Interviewer: The target is a phage protein, with this sequence: MRNAKEELLLALKNTNSEVKCIKIEFGYYGDKKVWVLPLGYTEEDIGDFLNNLDFEYDSGYGGQLLYGNVWFADGTWLERGEYDGAEWWEYKATPAIPEECRTINGEVDNTLRLN

The starting nanobody, numbered sequentially along its chain, is: QVQLVESGGGLVQPGGSLRLSCAASGFSVSDNAAYDMGWFRQAPGQGLEAVAAIDGFFGDTYYADSVKGRFTISRDNSKNTLYLQMNSLRAEDTAVYYCAARDYLLPRGRGGFNYWGQGTLVTVSS

Co-folded model of the target and the binder:
């Protein structure tokens, strides 16, 4: 059993980004609950949102129960990972373009460097 | 808006004790697990030094080697107050002491912390 609020807070503690907004869905077919921390949220919105997540759920058996995303201001995000009934938060970012993708004929081509 | 106000500084003789307090207000989340808190100090002409911290999520405490066994950090969640009990004080402990907090929803700031108090002066002198 895992507490949904504590699980989210631990994931946020392990990141270094400003939370922009959050959407979470919880439950099974036809009985889903949805909570949102909206864009431009206030401090009161944070408190209410986290209080709604203060529940235990089975993160290690059966089908996935918790769904959602955390969007960060820098364009990175958290999403839910799942494997064989276990579920967790995963940090995601657009992967950097490696140097090998910027060379032509084995040489660095400055005309291909963007941004 | 989060505010941190330190108190309890002053003049003390070597070997003496002081207890610093940090009153926290403006936290929108009453759950202390969303915030780390700590004490930093700055001696004249020196850089900022981390002294002690409490991990809000796990509750673990951390101390600088120079203060281990002499200083104790604690937190009273019902009063939203952080404490630093300083025993066996030495001249080297003379500094301005700052309370700090880290909000898990924000990027880490100076020294890993987002909010800072104004500081309280501790002078250890005979």
């Amino acid at each position: 059993m895992r507490n949904a609020k504590e699980e989210l807070l631990l994931a946020l503690k392990n990141t270094n980004s400003e939370v922009k907004c959050i959407k979470i869905e919880f439950g099974y077919y036809g009985d889903k609950k949805v909570w949102v921390l909206p864009l431009g949220y206030t401090e009161e919105d944070i408190g209410d949102f986290l209080n709604n997540l203060d529940f235990e759920y089975d993160s290690g058996y059966g089908g996935q129960l918790l769904y959602g995303n955390v969007w960060f201001a820098d364009g990175t995000w958290l999403e839910r990972g799942e494997y064989d009934g276990a579920e967790w938060w995963e940090y995601k970012a657009t992967p950097a373009i490696p140097e090998e993708c910027r060379t032509i004929n084995g040489e660095v081509d400055n005309t291909l460097r963007l941004n | 808006q989060v505010q941190l106000v330190e108190s309890g500084g002053g003049l003390v003789q070597p070997g003496g004790s002081l207890r610093l307090s940090c009153a926290a207000s403006g936290f929108s989340v009453s759950d202390n697990a969303a915030y780390d808190m700590g004490w930093f100090r700055q001696a004249p002409g020196q850089g900022l030094e981390a002294v002690a911290a409490i991990d809000g999520f796990f509750g673990d405490t951390y101390y600088a080697d120079s203060v281990k066994g002499r200083f104790t950090i604690s937190r009273d969640n019902s009063k939203n107050t952080l404490y630093l009990q300083m025993n066996s004080l030495r001249a080297e402990d003379t500094a301005v002491y700052y309370c700090a907090a880290r909000d898990y929803l924000l990027p880490r700031g100076r020294g890993g912390f987002n909010y800072w108090g104004q500081g309280t002066l501790v002078t250890v002198s005979s």

Every structure and effect we discuss is predicted, and none is measured.

Does the candidate with tryptophan in place of the binder's Phe57 show enhanced predicted affinity over the starting design?

Designer: No, it is greatly diminished in the prediction. Phe57, in CDR2, lies against Glu6, Leu9, Leu10 and Lys13 on a target helix. The tryptophan candidate cannot be placed reliably, so I can only infer that the double ring is too bulky. The starting design remains the current lead.

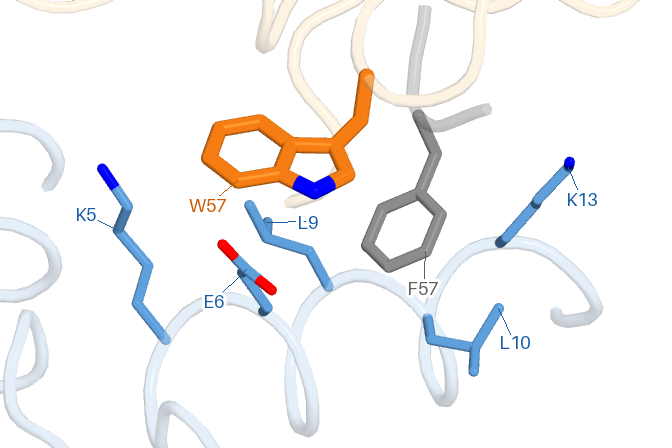
Tryptophan (orange) in place of the binder's Phe57 (gray), with target residues including Glu6, Leu9, Leu10 and Lys13 in blue. Each close-up shows one of several predicted models, with close polar atoms joined by dashes; a bond that most other predictions lack is treated as absent in the text.

Interviewer: Does isoleucine in place of Asp31, in CDR1, weaken the modelled interaction?

Designer: Yes, it is predicted to weaken it. Asp31 forms a salt bridge with the target's Lys5, which an uncharged side chain cannot do. The new arrangement is uncertain, but losing that charge pairing is a plausible cost.

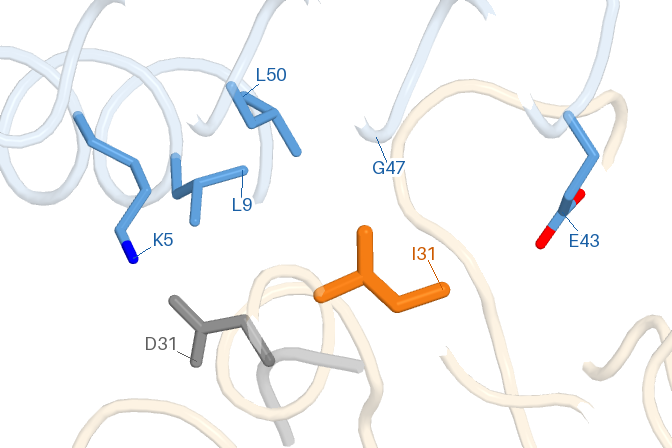
Isoleucine in place of the binder's Asp31, with target residues Lys5, Leu9, Glu43 and Leu50.

Interviewer: True or false: with leucine in place of Phe58, in CDR2, predicted binding about equals that of the current lead.

Designer: False; the candidate is expected to bind worse. Phe58 rests on the target's Leu10 and Lys13. Leucine's contacts are unclear; although it is also hydrophobic, it may cover that patch less well than a broad, flat ring.

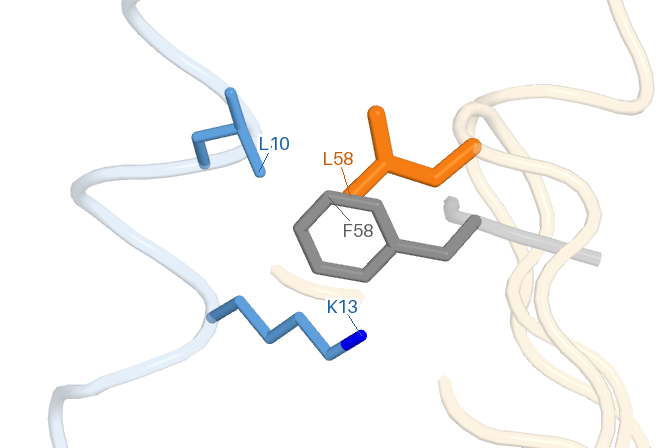
Leucine in place of the binder's Phe58, with target residues Leu10 and Lys13.

Interviewer: Is the candidate with histidine in place of Tyr104, in CDR3, predicted to bind more strongly?

Designer: No, it is predicted to bind much more weakly. Tyr104 sits against the target's Leu12 and Lys13. Histidine is smaller and more polar, perhaps a poor match for leucine and the hydrocarbon stem of lysine, though there is no dependable structure to confirm that.

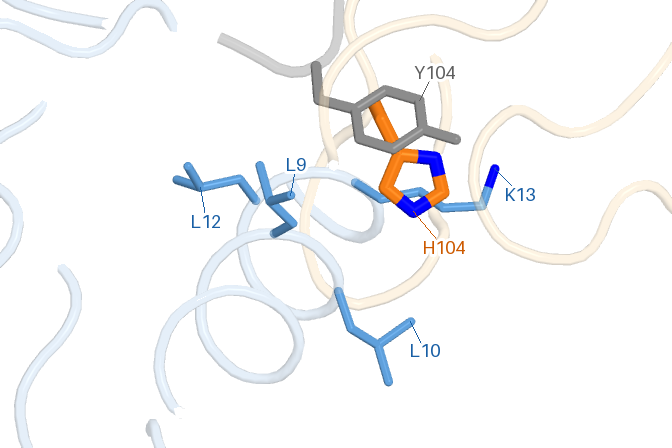
Histidine in place of the binder's Tyr104, overlaid on the earlier design's pose, with target residues Leu9, Leu12 and Lys13.

Interviewer: Does arginine in place of the binder's Phe57 bring about stronger binding than the current lead's?

Designer: No, computed binding weakens sharply. Where arginine would settle is unresolved. It could in principle pair with the target's Glu6, but I suspect its charge is unwelcome beside Leu9, Leu10 and the positive Lys13, all of which phenylalanine touches.

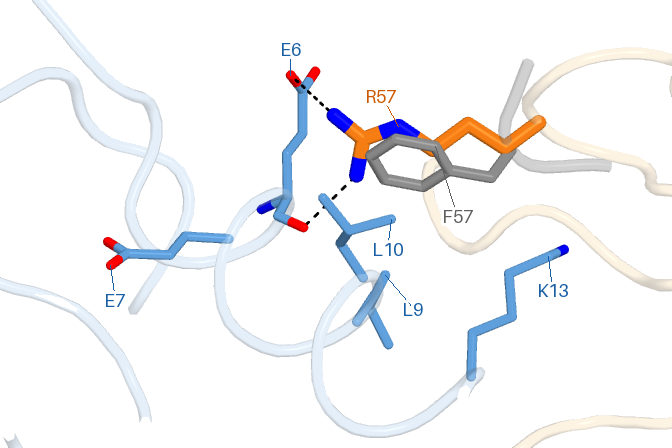
Arginine in place of the binder's Phe57, with target residues Glu6, Leu9, Leu10 and Lys13.

Interviewer: Does the candidate with lysine in place of Arg102, in CDR3, show enhanced affinity?

Designer: No, predicted affinity is much diminished. Arg102 leans on the target's Lys13 and hydrogen bonds to its backbone, despite their like charges. Lysine keeps the charge but yields no trustworthy complex. That suggests the reach and hydrogen bonding of arginine's flat guanidinium group matter more than charge alone.

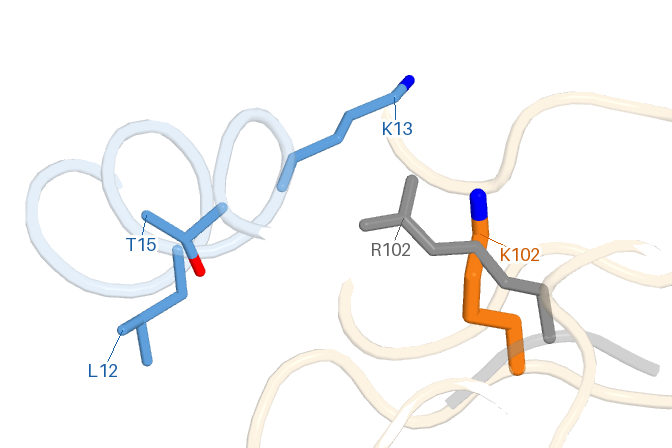
Lysine in place of the binder's Arg102, with target residues Leu12, Lys13 and Thr15.

Interviewer: Does isoleucine in place of Leu106, in CDR3, weaken the interaction?

Designer: Yes, the modelled interaction weakens greatly. Leu106 lies along Glu18 in a target loop. Isoleucine is the same size but branches closer to the backbone, which might disturb the local fit. With its placement uncertain, the contacts do not explain so large a loss.

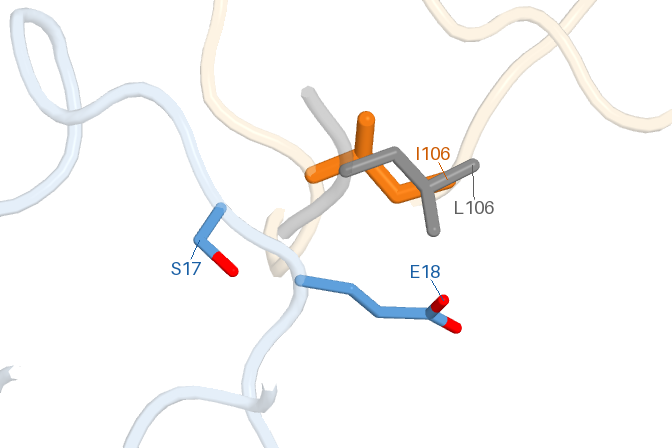
Isoleucine in place of the binder's Leu106, with target residues Ser17 and Glu18.

Interviewer: Suppose I claim that leucine in place of Pro107, in CDR3, leaves binding about equal. True or false?

Designer: False; the candidate is predicted to bind far worse. Pro107 nestles against Asn16 and Glu18 of the target loop. Proline restricts the backbone, so it may hold CDR3 in a suitable shape. Leucine lacks that constraint, and its contacts cannot be assigned with confidence.

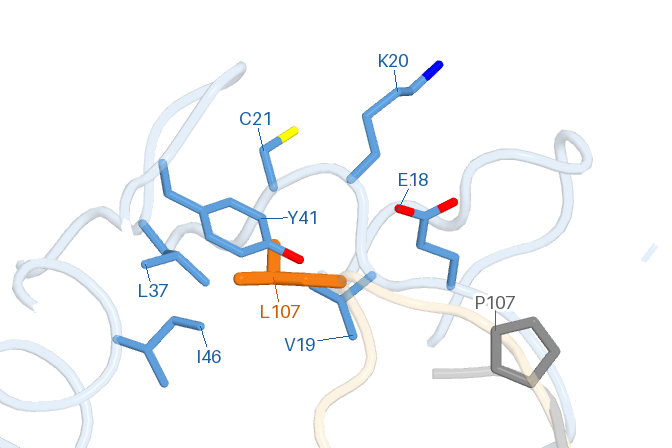
Leucine in place of the binder's Pro107, overlaid on the earlier design's pose, with target residues including Glu18, Val19 and Tyr41.

Interviewer: Is the candidate with glycine in place of the binder's Tyr104 predicted to bind more strongly?

Designer: No, it appears far weaker in the prediction. No clear binding arrangement emerges. Glycine removes the whole side chain that meets the target's Leu12 and Lys13, and it adds backbone flexibility; either could contribute.

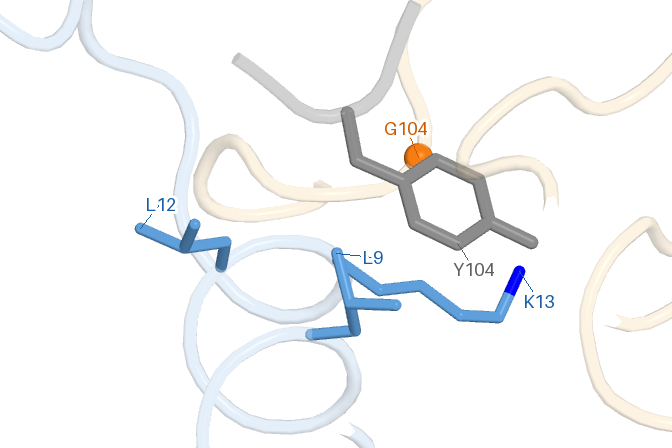
Glycine in place of the binder's Tyr104, overlaid on the earlier design's pose, with target residues Leu9, Leu12 and Lys13.

Interviewer: Does tryptophan in place of that same Tyr104 bring about stronger binding?

Designer: No, expected binding falls steeply. Whether tryptophan keeps the contacts with the target's Leu12 and Lys13 is unclear. Since histidine and glycine also lose, the site seems to favor tyrosine's particular size and shape, and an aromatic ring alone is not enough.

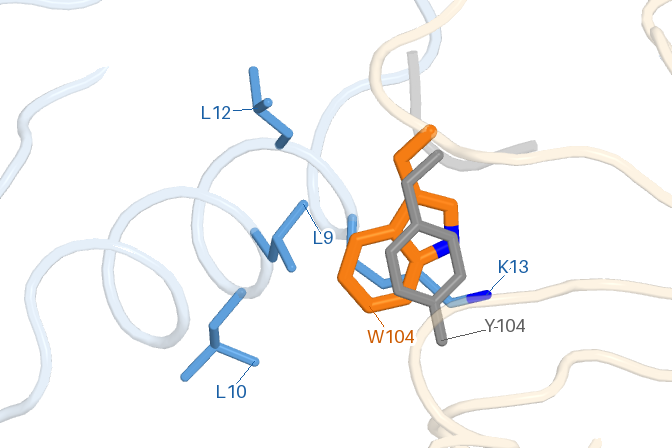
Tryptophan in place of the binder's Tyr104, with target residues Leu9, Leu10, Leu12 and Lys13.

Interviewer: With tyrosine in place of the binder's Pro107, is affinity enhanced over the current lead?

Designer: No, computed affinity is greatly diminished. Like leucine, tyrosine leaves the complex poorly defined. Both are larger than proline and free the backbone, which fits the idea that a compact, rigid residue suits the target's Asn16 and Glu18.

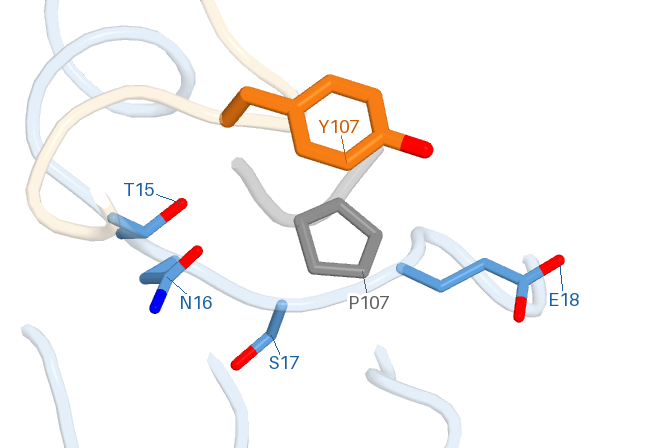
Tyrosine in place of the binder's Pro107, overlaid on the earlier design's pose, with target residues Thr15 through Glu18.

Interviewer: Does valine in place of Leu105, in CDR3, weaken the interaction?

Designer: Yes, severely, according to the prediction. Leu105 reaches a hydrophobic patch formed by the target's Leu12, Val19 and Ile46, while its backbone hydrogen bonds to that of Val19. The candidate's geometry is doubtful, but valine may be too short to fill the patch while keeping that bond.

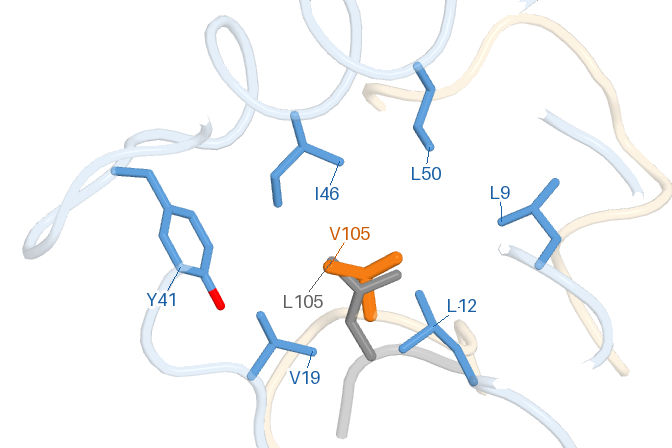
Valine in place of the binder's Leu105, with target residues Leu12, Val19, Tyr41 and Ile46.

Interviewer: True or false: the candidate with isoleucine in place of the binder's Phe57 binds about as well as the current lead.

Designer: False; it is predicted to bind far better, and becomes the current lead. Ile57 keeps the contacts with the target's Glu6, Leu9 and Leu10 but no longer touches Lys13. The binder's Phe58 also leaves Lys13, the charge of its Arg102 is no longer close to that lysine's, and its Tyr104 gains contact with the target's Leu9.

My inference is that a compact hydrophobic side chain lets the neighboring residues settle better against the helix. That would also fit the losses with bulky tryptophan and charged arginine.

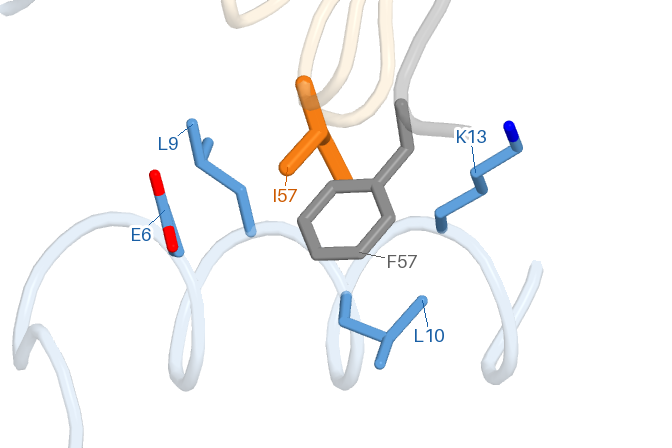
Isoleucine in place of the binder's Phe57, with target residues Glu6, Leu9, Leu10 and Lys13.

Interviewer: With Ile57 carried forward, is a candidate with glutamine in place of the binder's Pro107 predicted to bind more strongly?

Designer: No, its predicted binding is much weaker. In the current lead, Pro107 fits against the target's Asn16, Ser17 and Glu18. Glutamine could offer these polar residues hydrogen bonds, yet no convincing complex forms. Aliphatic, aromatic and polar replacements all lose, which points to proline's ring as the likely requirement.

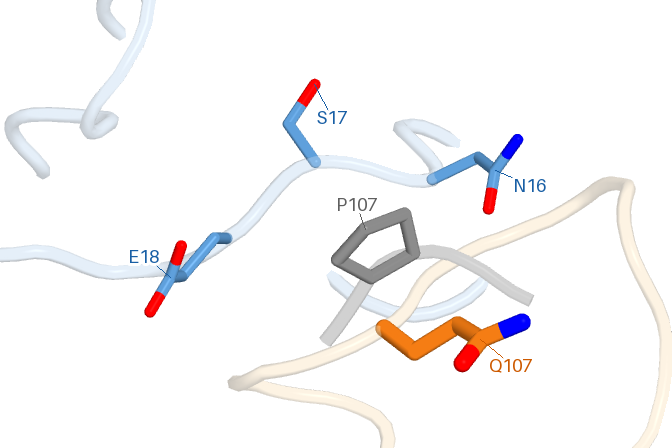
Glutamine in place of the binder's Pro107, overlaid on the earlier design's pose, with target residues Asn16, Ser17 and Glu18.

Interviewer: Does serine in place of Asp36, in CDR1, bring about stronger binding than the current lead's?

Designer: No, modelled binding weakens. Asp36 makes a salt bridge with the target's Lys13, whereas the shorter, neutral serine has no consistent contact with the target. Losing that pairing probably accounts for the decline, and Asp36 stays.

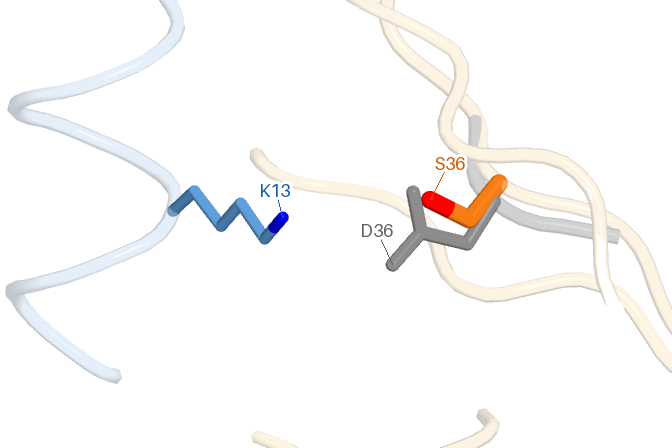
Serine in place of the binder's Asp36, with target residue Lys13.

Interviewer: Does the candidate with proline in place of Ala34, in CDR1, show enhanced affinity over the current lead?

Designer: Yes, predicted affinity is enhanced, and the change is kept. Ala34 only grazes the target's Leu9 and Leu50, while proline sits against both. The binder's Asn32 now touches the target's Lys5 and hydrogen bonds to it through its own backbone, and the binder's Tyr104 picks up contact with the target's Leu12, as in the starting design. Proline's extra carbons probably fill a small hydrophobic gap, and its rigidity may steady CDR1.

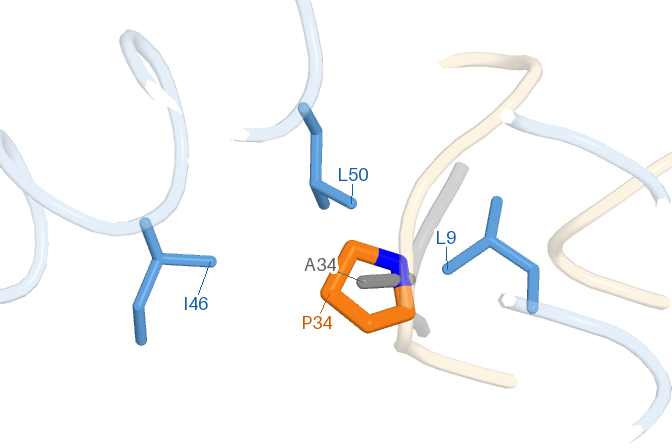
Proline in place of the binder's Ala34, with target residues Leu9, Ile46 and Leu50.

Interviewer: Which candidate ranks best overall?

Designer: The one with isoleucine in place of Phe57 and proline in place of Ala34. It is predicted to bind far better than the starting design, and its interface is modelled with confidence. Its sequence is: QVQLVESGGGLVQPGGSLRLSCAASGFSVSDNAPYDMGWFRQAPGQGLEAVAAIDGIFGDTYYADSVKGRFTISRDNSKNTLYLQMNSLRAEDTAVYYCAARDYLLPRGRGGFNYWGQGTLVTVSS

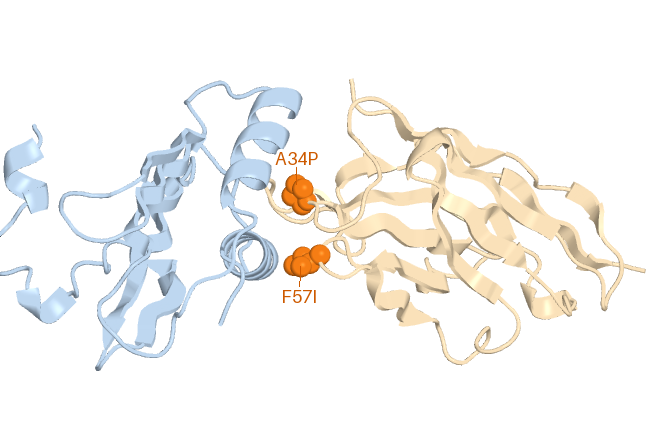
The whole final complex, with the target pale blue, the binder pale orange, and the binder's changed side chains, Pro34 and Ile57, as orange spheres.

Interviewer: What does this target want from a binder?

Designer: The predictions favor closely fitted hydrophobic side chains over the target's helical leucines: compact Ile57 on Leu9 and Leu10, aromatic Phe58 on Leu10, Pro34 on Leu9 and Leu50, and Tyr104 on Leu9 and Leu12.

Around the target's Lys13, they favor acidic binder residues, Asp36 and Asp55, to pair with its charge, and Arg102 and Arg108 to hydrogen bond to its backbone. The case for Asp55 and Arg108 rests on modelled contacts alone, as does that for the hydrogen bond from the binder's Tyr35 to the target's Glu43.

Along the target loop, they favor the binder's Leu105 pairing backbones with Val19 and reaching Tyr41 and Ile46, its Leu106 against Glu18, and a rigid Pro107 beside Asn16 through Glu18.

They argue against extra bulk or positive charge at binder position 57, removing the acids at 31 or 36, and replacing Tyr104 or Pro107. Even similar residues call for caution: lysine at 102, valine at 105 and isoleucine at 106 each carry a large predicted cost.